# Designing a minibinder for a bacterial PPM-type phosphatase

The target is a bacterial PPM-type phosphatase domain-containing protein.

Target sequence: MKDFKIVWSARSECGPNRKKNEDTIFPAISGSSKPPFKAAVCDGLGGHVNGDVASKIAADTLLEEITDLNQIITEANKNILEYQDKNPSSLGMGTTMTAISIDSDALMKIGHVGDSRCYVLSDRNLIKVTEDQNVPGYQNVLKQALGSNEKLNIQEVDFQLQIGDVVFLCSDGLYNEVGEEYIKKKMQDGISADTFVSEVLLLNPKDNVSAIVINVV

Starting minibinder: MSELNVANYRPRLSEKDLDIFLMVVDTHDGLDKLAYPIALKPKAMQELLHNKFSNNMREDVEKIEDEEIRAEIMAEVEKFIAEVKEFLAEQ

Structure prediction before any mutation:
Amino acid sequence: MKDFKIVWSARSECGPNRKKNEDTIFPAISGSSKPPFKAAVCDGLGGHVNGDVASKIAADTLLEEITDLNQIITEANKNILEYQDKNPSSLGMGTTMTAISIDSDALMKIGHVGDSRCYVLSDRNLIKVTEDQNVPGYQNVLKQALGSNEKLNIQEVDFQLQIGDVVFLCSDGLYNEVGEEYIKKKMQDGISADTFVSEVLLLNPKDNVSAIVINVV
Amino acid sequence: MSELNVANYRPRLSEKDLDIFLMVVDTHDGLDKLAYPIALKPKAMQELLHNKFSNNMREDVEKIEDEEIRAEIMAEVEKFIAEVKEFLAEQ
């Protein structure tokens, strides 16, 4: 049995060109723990229809005692739909959700809806483990989002982690500003989410910027 | 220059004004990112949501202080709004 721990950094910022941060991340603060561990990035959509409330509802489902990511995302979607029923001014709200769990055997499970991303750096290679859920031929159009669809086609992936692997969760406000080669180099260099988000903010990003860097130690 | 928008809209703007346009579109991402989920809804709901998102975008463009830039950005935003409406009708 390998004895390992999770050390993570997390940061989410509004950025200079948005009025509010519609991203929500879990955990919201940096830390370390033994497994099990859960994390998510949720990119709220809609601007004036309270996308920040949608992403918060989604991220808060990770606080529940549900362990299955499909069930967590399904419950998150239900809660966002119910919020809109009770709050007509929020009609049209939605969010992406990219959630992970890591168990005591370092098996990572991923549940994914939308176009936020999970990368793994393993053996110095950057692997994008999520697939962006865009309509073919329409780069920015999502096939689905929590709060917009009653039924979801949740991408589920298993990834066996090793000591020394780095898991990186981010919203599109990060990866649209920098390319995968930049991400790969920064992960190889052991960057924290705080430093990475600071570097992206210097590029005057158009969107909210969110990152979680997760080290298996 | 690569294309960034729903329905493959391609604005004709200077580099400076293109950045402003892209920030506006990215700020109001419900209009394009959710266009396909919206297209699966009843026609009345499609119209309601398209109008809601479009008007929110127009309101932010009206806040641009430079009149010449505001007029140029609004013209391109209206074309983008129309392209999204056409996308909805095609689904």

Every complex described here is a computed model, and every binding outcome is a prediction rather than a measurement.

## Binder helices against the target's loops

The first trial makes the replacements F53V and E90Q in the starting binder. F53, on helix 3, rests against the target's V49 and G92, while E90 only grazes target Y138. The result is a large predicted loss, with no reliable placement of the binder. Valine may be too short to cover the phenyl ring's patch, though both edits changed together.

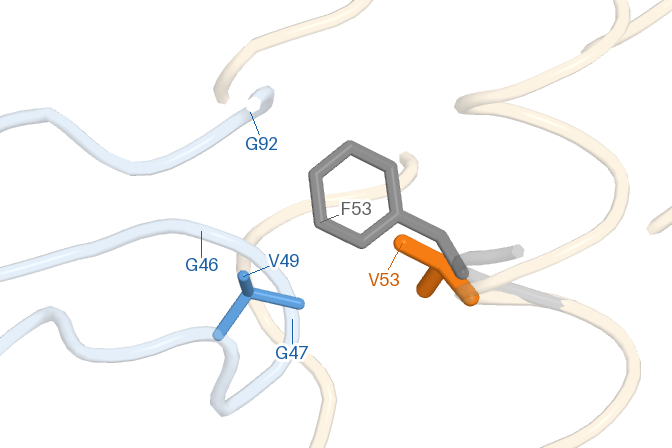
F53V, with the old side chain in gray, the new one in orange and target G46, G47, V49 and G92 in blue. In every panel, a dashed line is a polar contact in that particular model; some don't hold up in repeat predictions, and the text doesn't count them.

Trial 2 returns to the starting design with L22Q and L34P, both on helix 2. L22 has no lasting contact, and L34 leans on target L45. The pair is predicted to be severely damaging, and the complex becomes uncertain. Proline lacks the backbone NH a helix needs, so it may distort this stretch as well as remove a hydrophobic contact.

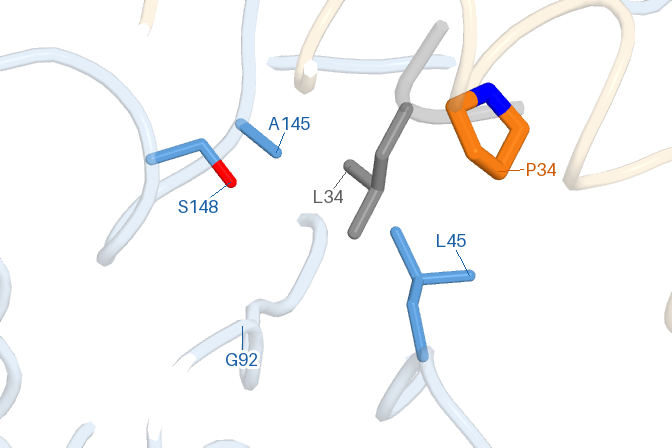
L34P, overlaid on the earlier pose, near target L45, G92, A145 and S148.

Next come A7L and K33N. A7 brushes target Y138. K33 lies along the target's L45, N140 and L142 and forms salt bridges with its D115 and D172. This variant underperforms in silico. L7 gains contact with target Y138 and V141, and N33 retains a backbone hydrogen bond to target L142, but the bridges disappear. A short, neutral amide probably cannot replace a positive charge reaching into an acidic pocket.

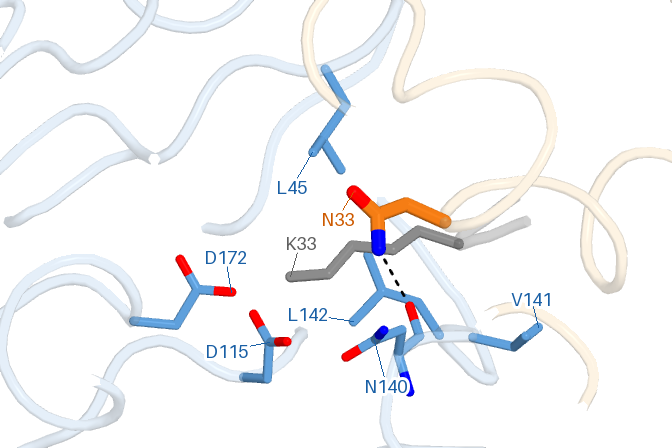
K33N among target L45, D115, N140, L142 and D172.

Trial 4 combines P37T and K63D. P37 nestles against target K143, Q144 and S148, whereas K63 makes no regular contact. Predicted binding weakens sharply, leaving no dependable model of the complex. The proline ring may supply a close fit that threonine lacks, or the charge reversal may unsettle helix 3.

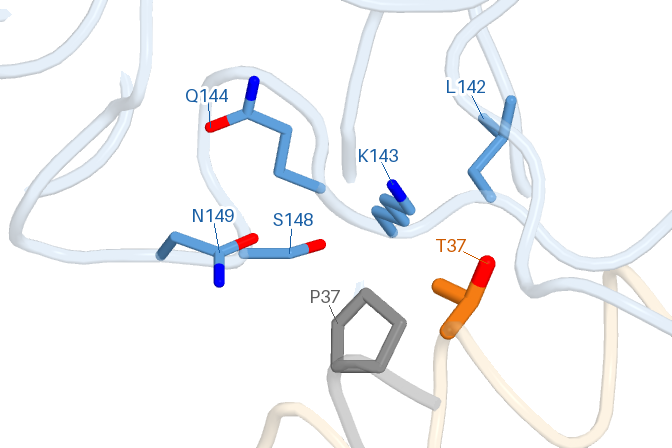
P37T, overlaid on the earlier pose, beside target K143, Q144 and S148.

## The edges near target Y138 and L91

Trial 5 tries L4F and F87W. L4 sits in a loop clear of the target, and F87, on helix 4, touches target Y138. The change is predicted to weaken binding. F4 finds no partner, while W87 keeps the aromatic contact and adds a hydrogen bond to the same tyrosine. These contacts do not explain the loss.

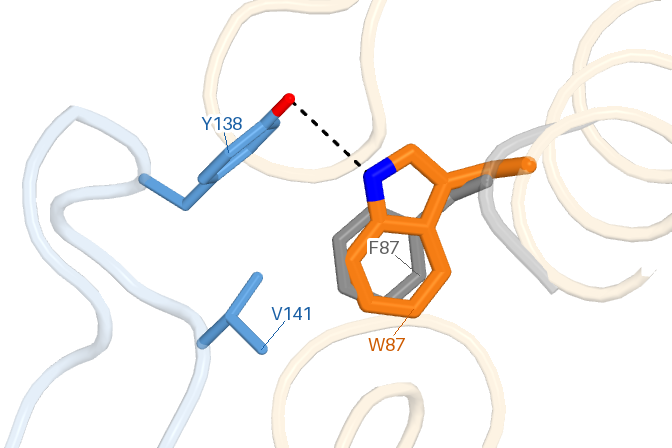
F87W next to target Y138 and V141.

In trial 6, N8Y alters a helix 1 position with no consistent partner, and L49N alters a leucine lying against target L91. The variant underperforms badly in silico and cannot be placed with confidence. A polar amide is a poor match for leucine, which makes L49N a plausible cause, though the tyrosine may contribute. The starting sequence is still the working design.

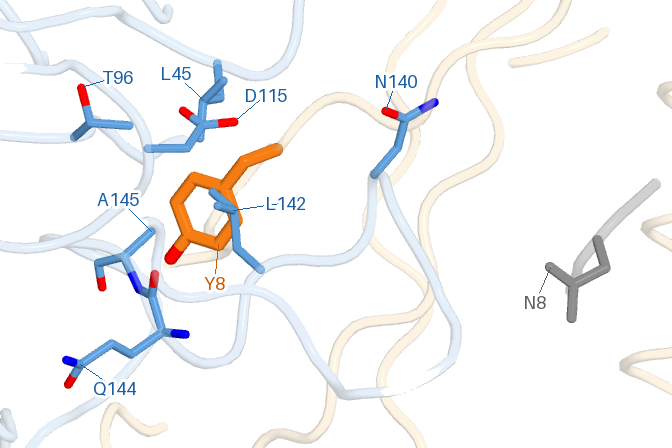
N8Y, overlaid on the earlier pose, with target L45, D115, N140 and L142.

## The middle of helix 2

Trial 7 introduces T27N and D32E. T27 skims target G47, and D32 only just reaches target N140 and V141. The pair is predicted to be advantageous and becomes the working design. N27 hydrogen-bonds to the backbone of target N17 and K19 and touches R18, while E32 settles against target N140. Binder D29 also gains a salt bridge to target R18. The longer reach of either new side chain could account for the gain.

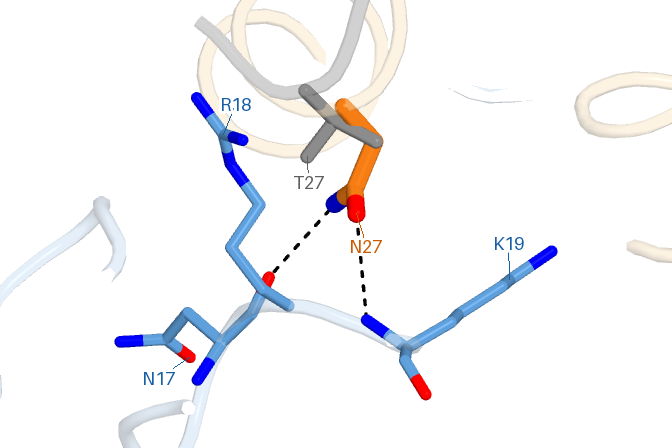
T27N beside target N17, R18 and K19.

Trial 8 applies K33Y and L48W. K33 still bridges target D115 and D172, and L48 sits at the fringe of target L91. A large predicted loss follows, without a trustworthy binding arrangement. Like asparagine earlier, tyrosine offers the aspartates no positive charge, and the bulk of either new ring may add to the problem.

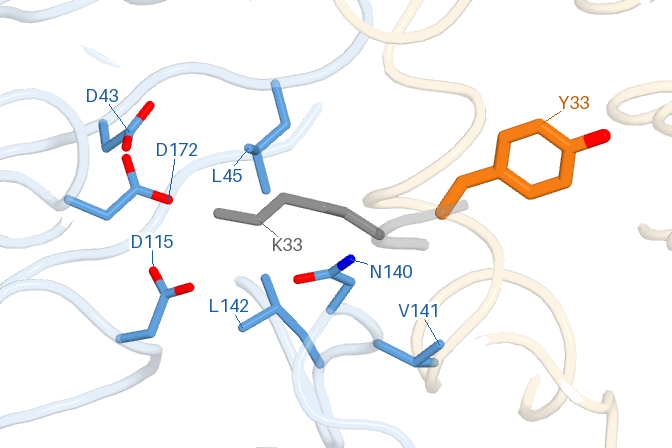
K33Y, overlaid on the earlier pose, near target D43, D115 and D172.

D26K and H28E make up trial 9. D26 hydrogen-bonds through its backbone to target R18, and H28 rests on target H48. Together they are predicted to be highly damaging, and the binder's position is left in doubt. Lysine may be repelled by the target's basic R18, K19 and K20, while glutamate gives up a ring contact.

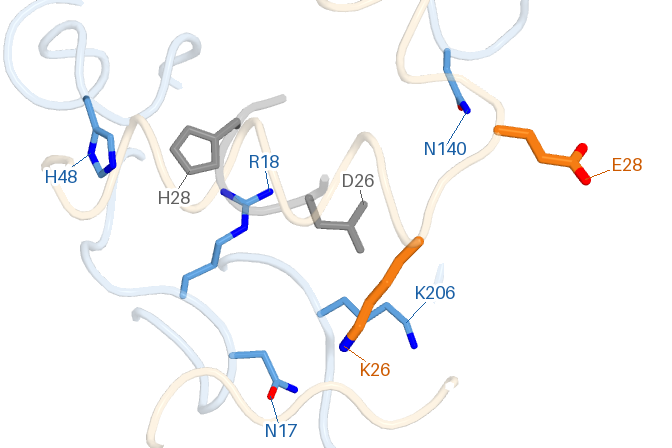
D26K and H28E, overlaid on the earlier pose, with target N17, R18 and H48.

Trial 10 pairs E32H with L34A, changing the residues that meet target N140 and L45, respectively. It is predicted to weaken binding greatly. Both H32 and A34 make only glancing contact with those partners. Alanine suits a helix, so unlike the earlier proline it points toward lost packing as the cause, although H32 may share the blame.

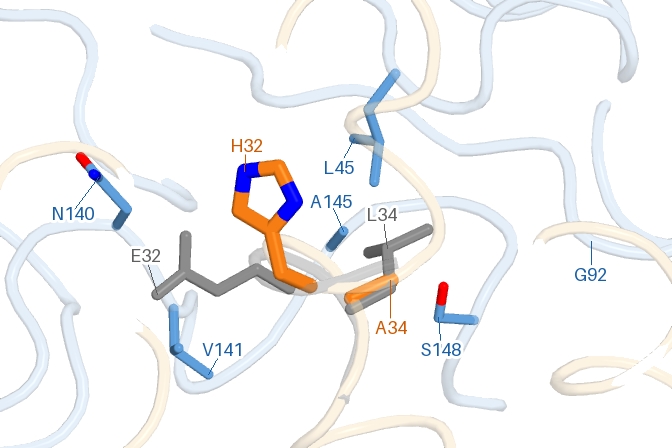
L34A and E32H near target L45, N140 and V141.

Trial 11 makes M23T and N27E. M23 lies against target N17, and N27 holds the backbone of target N17 and K19. This brings a large predicted gain, and the variant takes over as the working design. The binder repositions, with E27 against target H48 and T23 lightly touching target K19 and H48. Its N-terminal end engages anew: M1 meets target Y138, E3 forms a salt bridge with target K206, and V6 reaches target N17. The benefit probably comes from this whole arrangement, which neither replacement can claim alone.

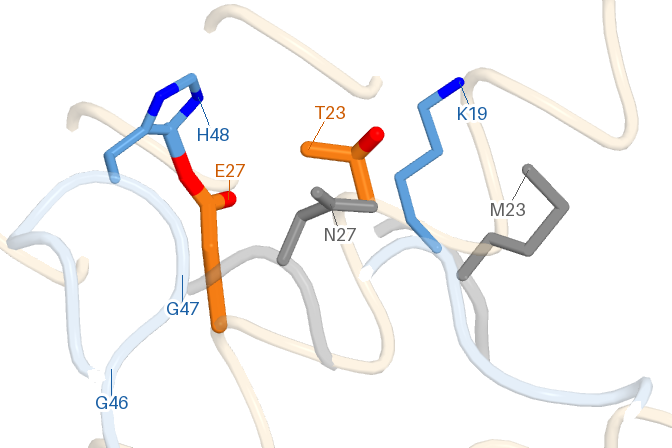
N27E and M23T, with the old binder overlaid on the new pose, near target K19, G47 and H48.

## Target H48 and the neighboring charges

Trial 12 moves to helix 3 with N56V and D60E. Both original residues touch target H48, and D60 also hydrogen-bonds to it. The pair is predicted to be tolerated, with no real change, so it is not kept. V56 stays against the histidine and E60 lets go. Binder K52 and F53 now touch that histidine too, perhaps compensating.

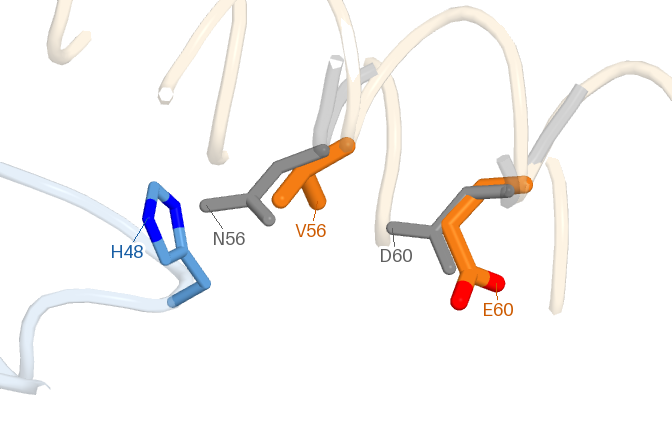
N56V and D60E around target H48.

Trial 13 tests D19N and K33R. D19 forms a salt bridge with target K19, and K33 pairs with target D115 and D172. Predicted binding is essentially unchanged, and the working design stands. N19 loses its bridge, while R33 preserves the lysine's bridges and adds target D43. Set beside asparagine and tyrosine, arginine suggests that a long, positive side chain is what matters here, though opposing effects of the two edits could cancel.

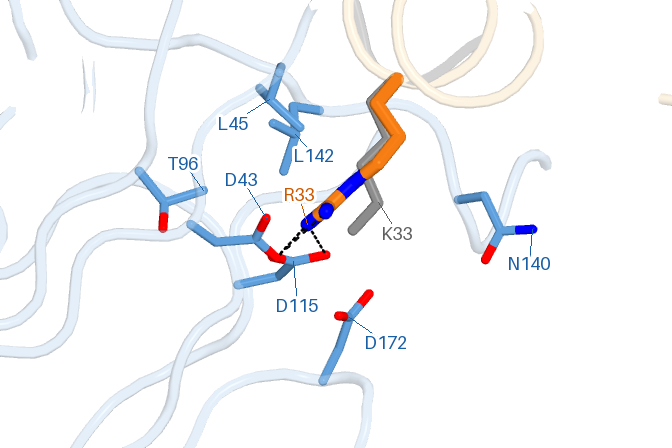
R33 replacing K33 among target D43, D115 and D172.

In trial 14 the replacements are E27R and E90L. E27 rests on target H48, and E90 is marginally in touch with target Y138. The variant falls far short of the working design in silico. R27 turns to target N17 and R18, much as N27 did, and L90 has no partner. The binder shifts and loses the contacts of M1, E3 and V6, which likely explains the drop.

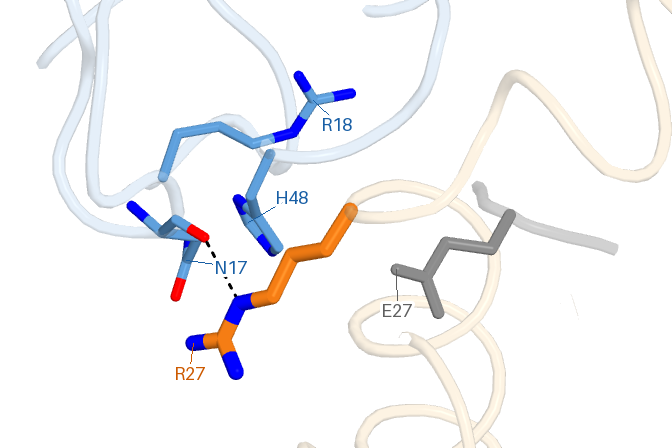
E27R, with the old binder overlaid on the new pose, near target N17, R18 and H48.

Trial 15 brings L40F and F53L. L40 grazes target K143 and N149, while F53 spreads over target G46, V49 and G92. The predicted loss is large. F40 makes no sustained contact, L53 retains only target V49, and the binder moves, again releasing its N-terminal end. As with valine, an aliphatic side chain seems unable to match a flat ring lying over glycines, though neither test changes position 53 alone.

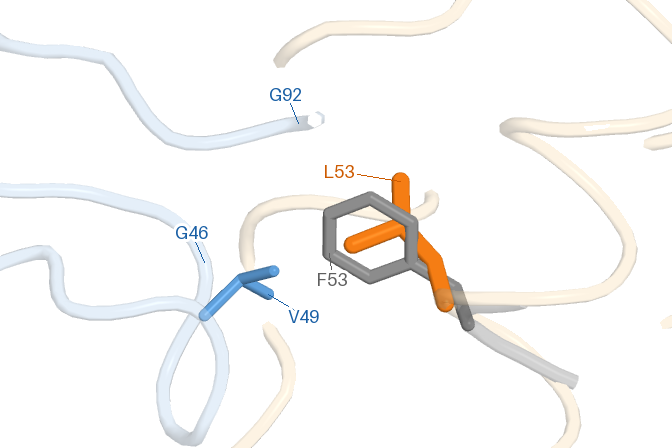
F53L against target G46, V49 and G92.

Trial 16 uses E27L and G30V. E27 contacts target H48, and G30 is just within reach of target L45 and G46. The outcome is neutral in silico, and neither edit is carried forward. L27 touches target G47 and H48, and V30 fills in against target L45 and G46, while binder D26 loses its hold on target K19 and K20. Position 27 apparently can do without a negative charge if it still reaches the histidine.

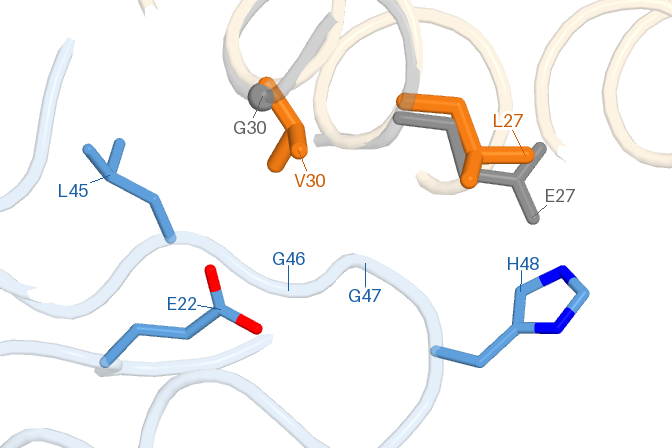
E27L and G30V along target L45, G46, G47 and H48.

Trial 17 combines E27T with L88I. E27 is a partner of target H48, while L88 stays off the interface. The pair is predicted to weaken binding substantially. T27 only brushes target N17, R18 and G47, I88 remains uninvolved, and the binder shifts and sheds its N-terminal contacts. Threonine is probably too short to reach the histidine. Since T23 is still present, it seems insufficient to hold the arrangement by itself.

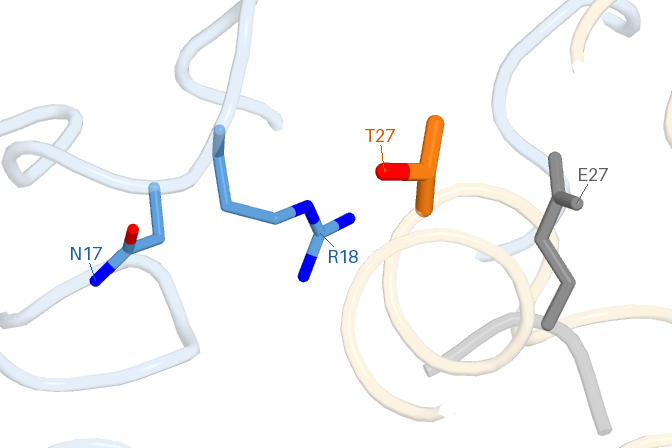
E27T, with the old binder overlaid on the new pose, beside target N17 and R18.

Trial 18 makes N56D and D60E, at the helix 3 positions that both touch target H48. The combination is predicted to be very damaging and is set aside. D56 leaves the target, E60 bridges to target K19, and the repositioned binder loses its N-terminal contacts. Because E60 is tolerated alongside V56, the aspartate is the likely culprit, at least in this pairing. A short, charged group may pack poorly against the histidine.

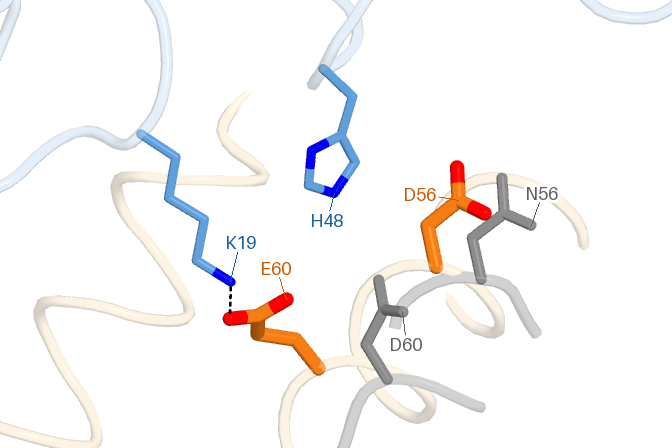
D60E and N56D near target K19 and H48.

## What this target wants from a binder

The best design overall comes from trial 11. It differs from the start by M23T, T27E and D32E, has a confidently modeled interface and is predicted to bind far better.

Final minibinder: MSELNVANYRPRLSEKDLDIFLTVVDEHDGLEKLAYPIALKPKAMQELLHNKFSNNMREDVEKIEDEEIRAEIMAEVEKFIAEVKEFLAEQ

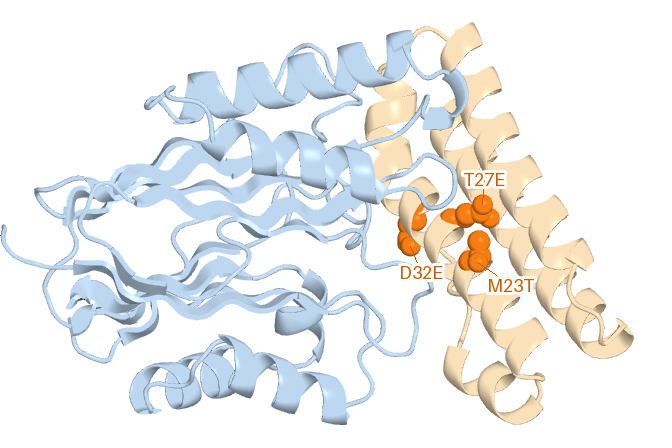
The final complex, with the target in pale blue, the binder in pale orange and the side chains changed from the start as orange spheres.

Because the replacements come in pairs, most lessons about single positions are inferences. On helix 2, the predictions favor lysine or arginine at 33, reaching target D115 and D172, with leucine at 34 against target L45. They also favor keeping E32 by target N140, P37 by target Q144, and the acidic D26 and D29 along the target's basic loop. Position 27 does best with a side chain that lies against target H48, as glutamate and leucine do alongside T23. The favored arrangement also lets M1, E3 and V6 reach target Y138, K206 and N17.

On helix 3, the predictions favor a hydrophobic residue at 49 for target L91, phenylalanine at 53 over target G46, V49 and G92, and an uncharged residue at 56 beside target H48.

They disfavor a neutral residue at 33, proline or alanine at 34, smaller side chains at 53, lysine at 26, arginine or threonine at 27, and aspartate at 56. Extra bulk or an added hydrogen bond at the rim brings no predicted gain in these trials, so the models favor preserving the central contacts and the way the whole binder sits.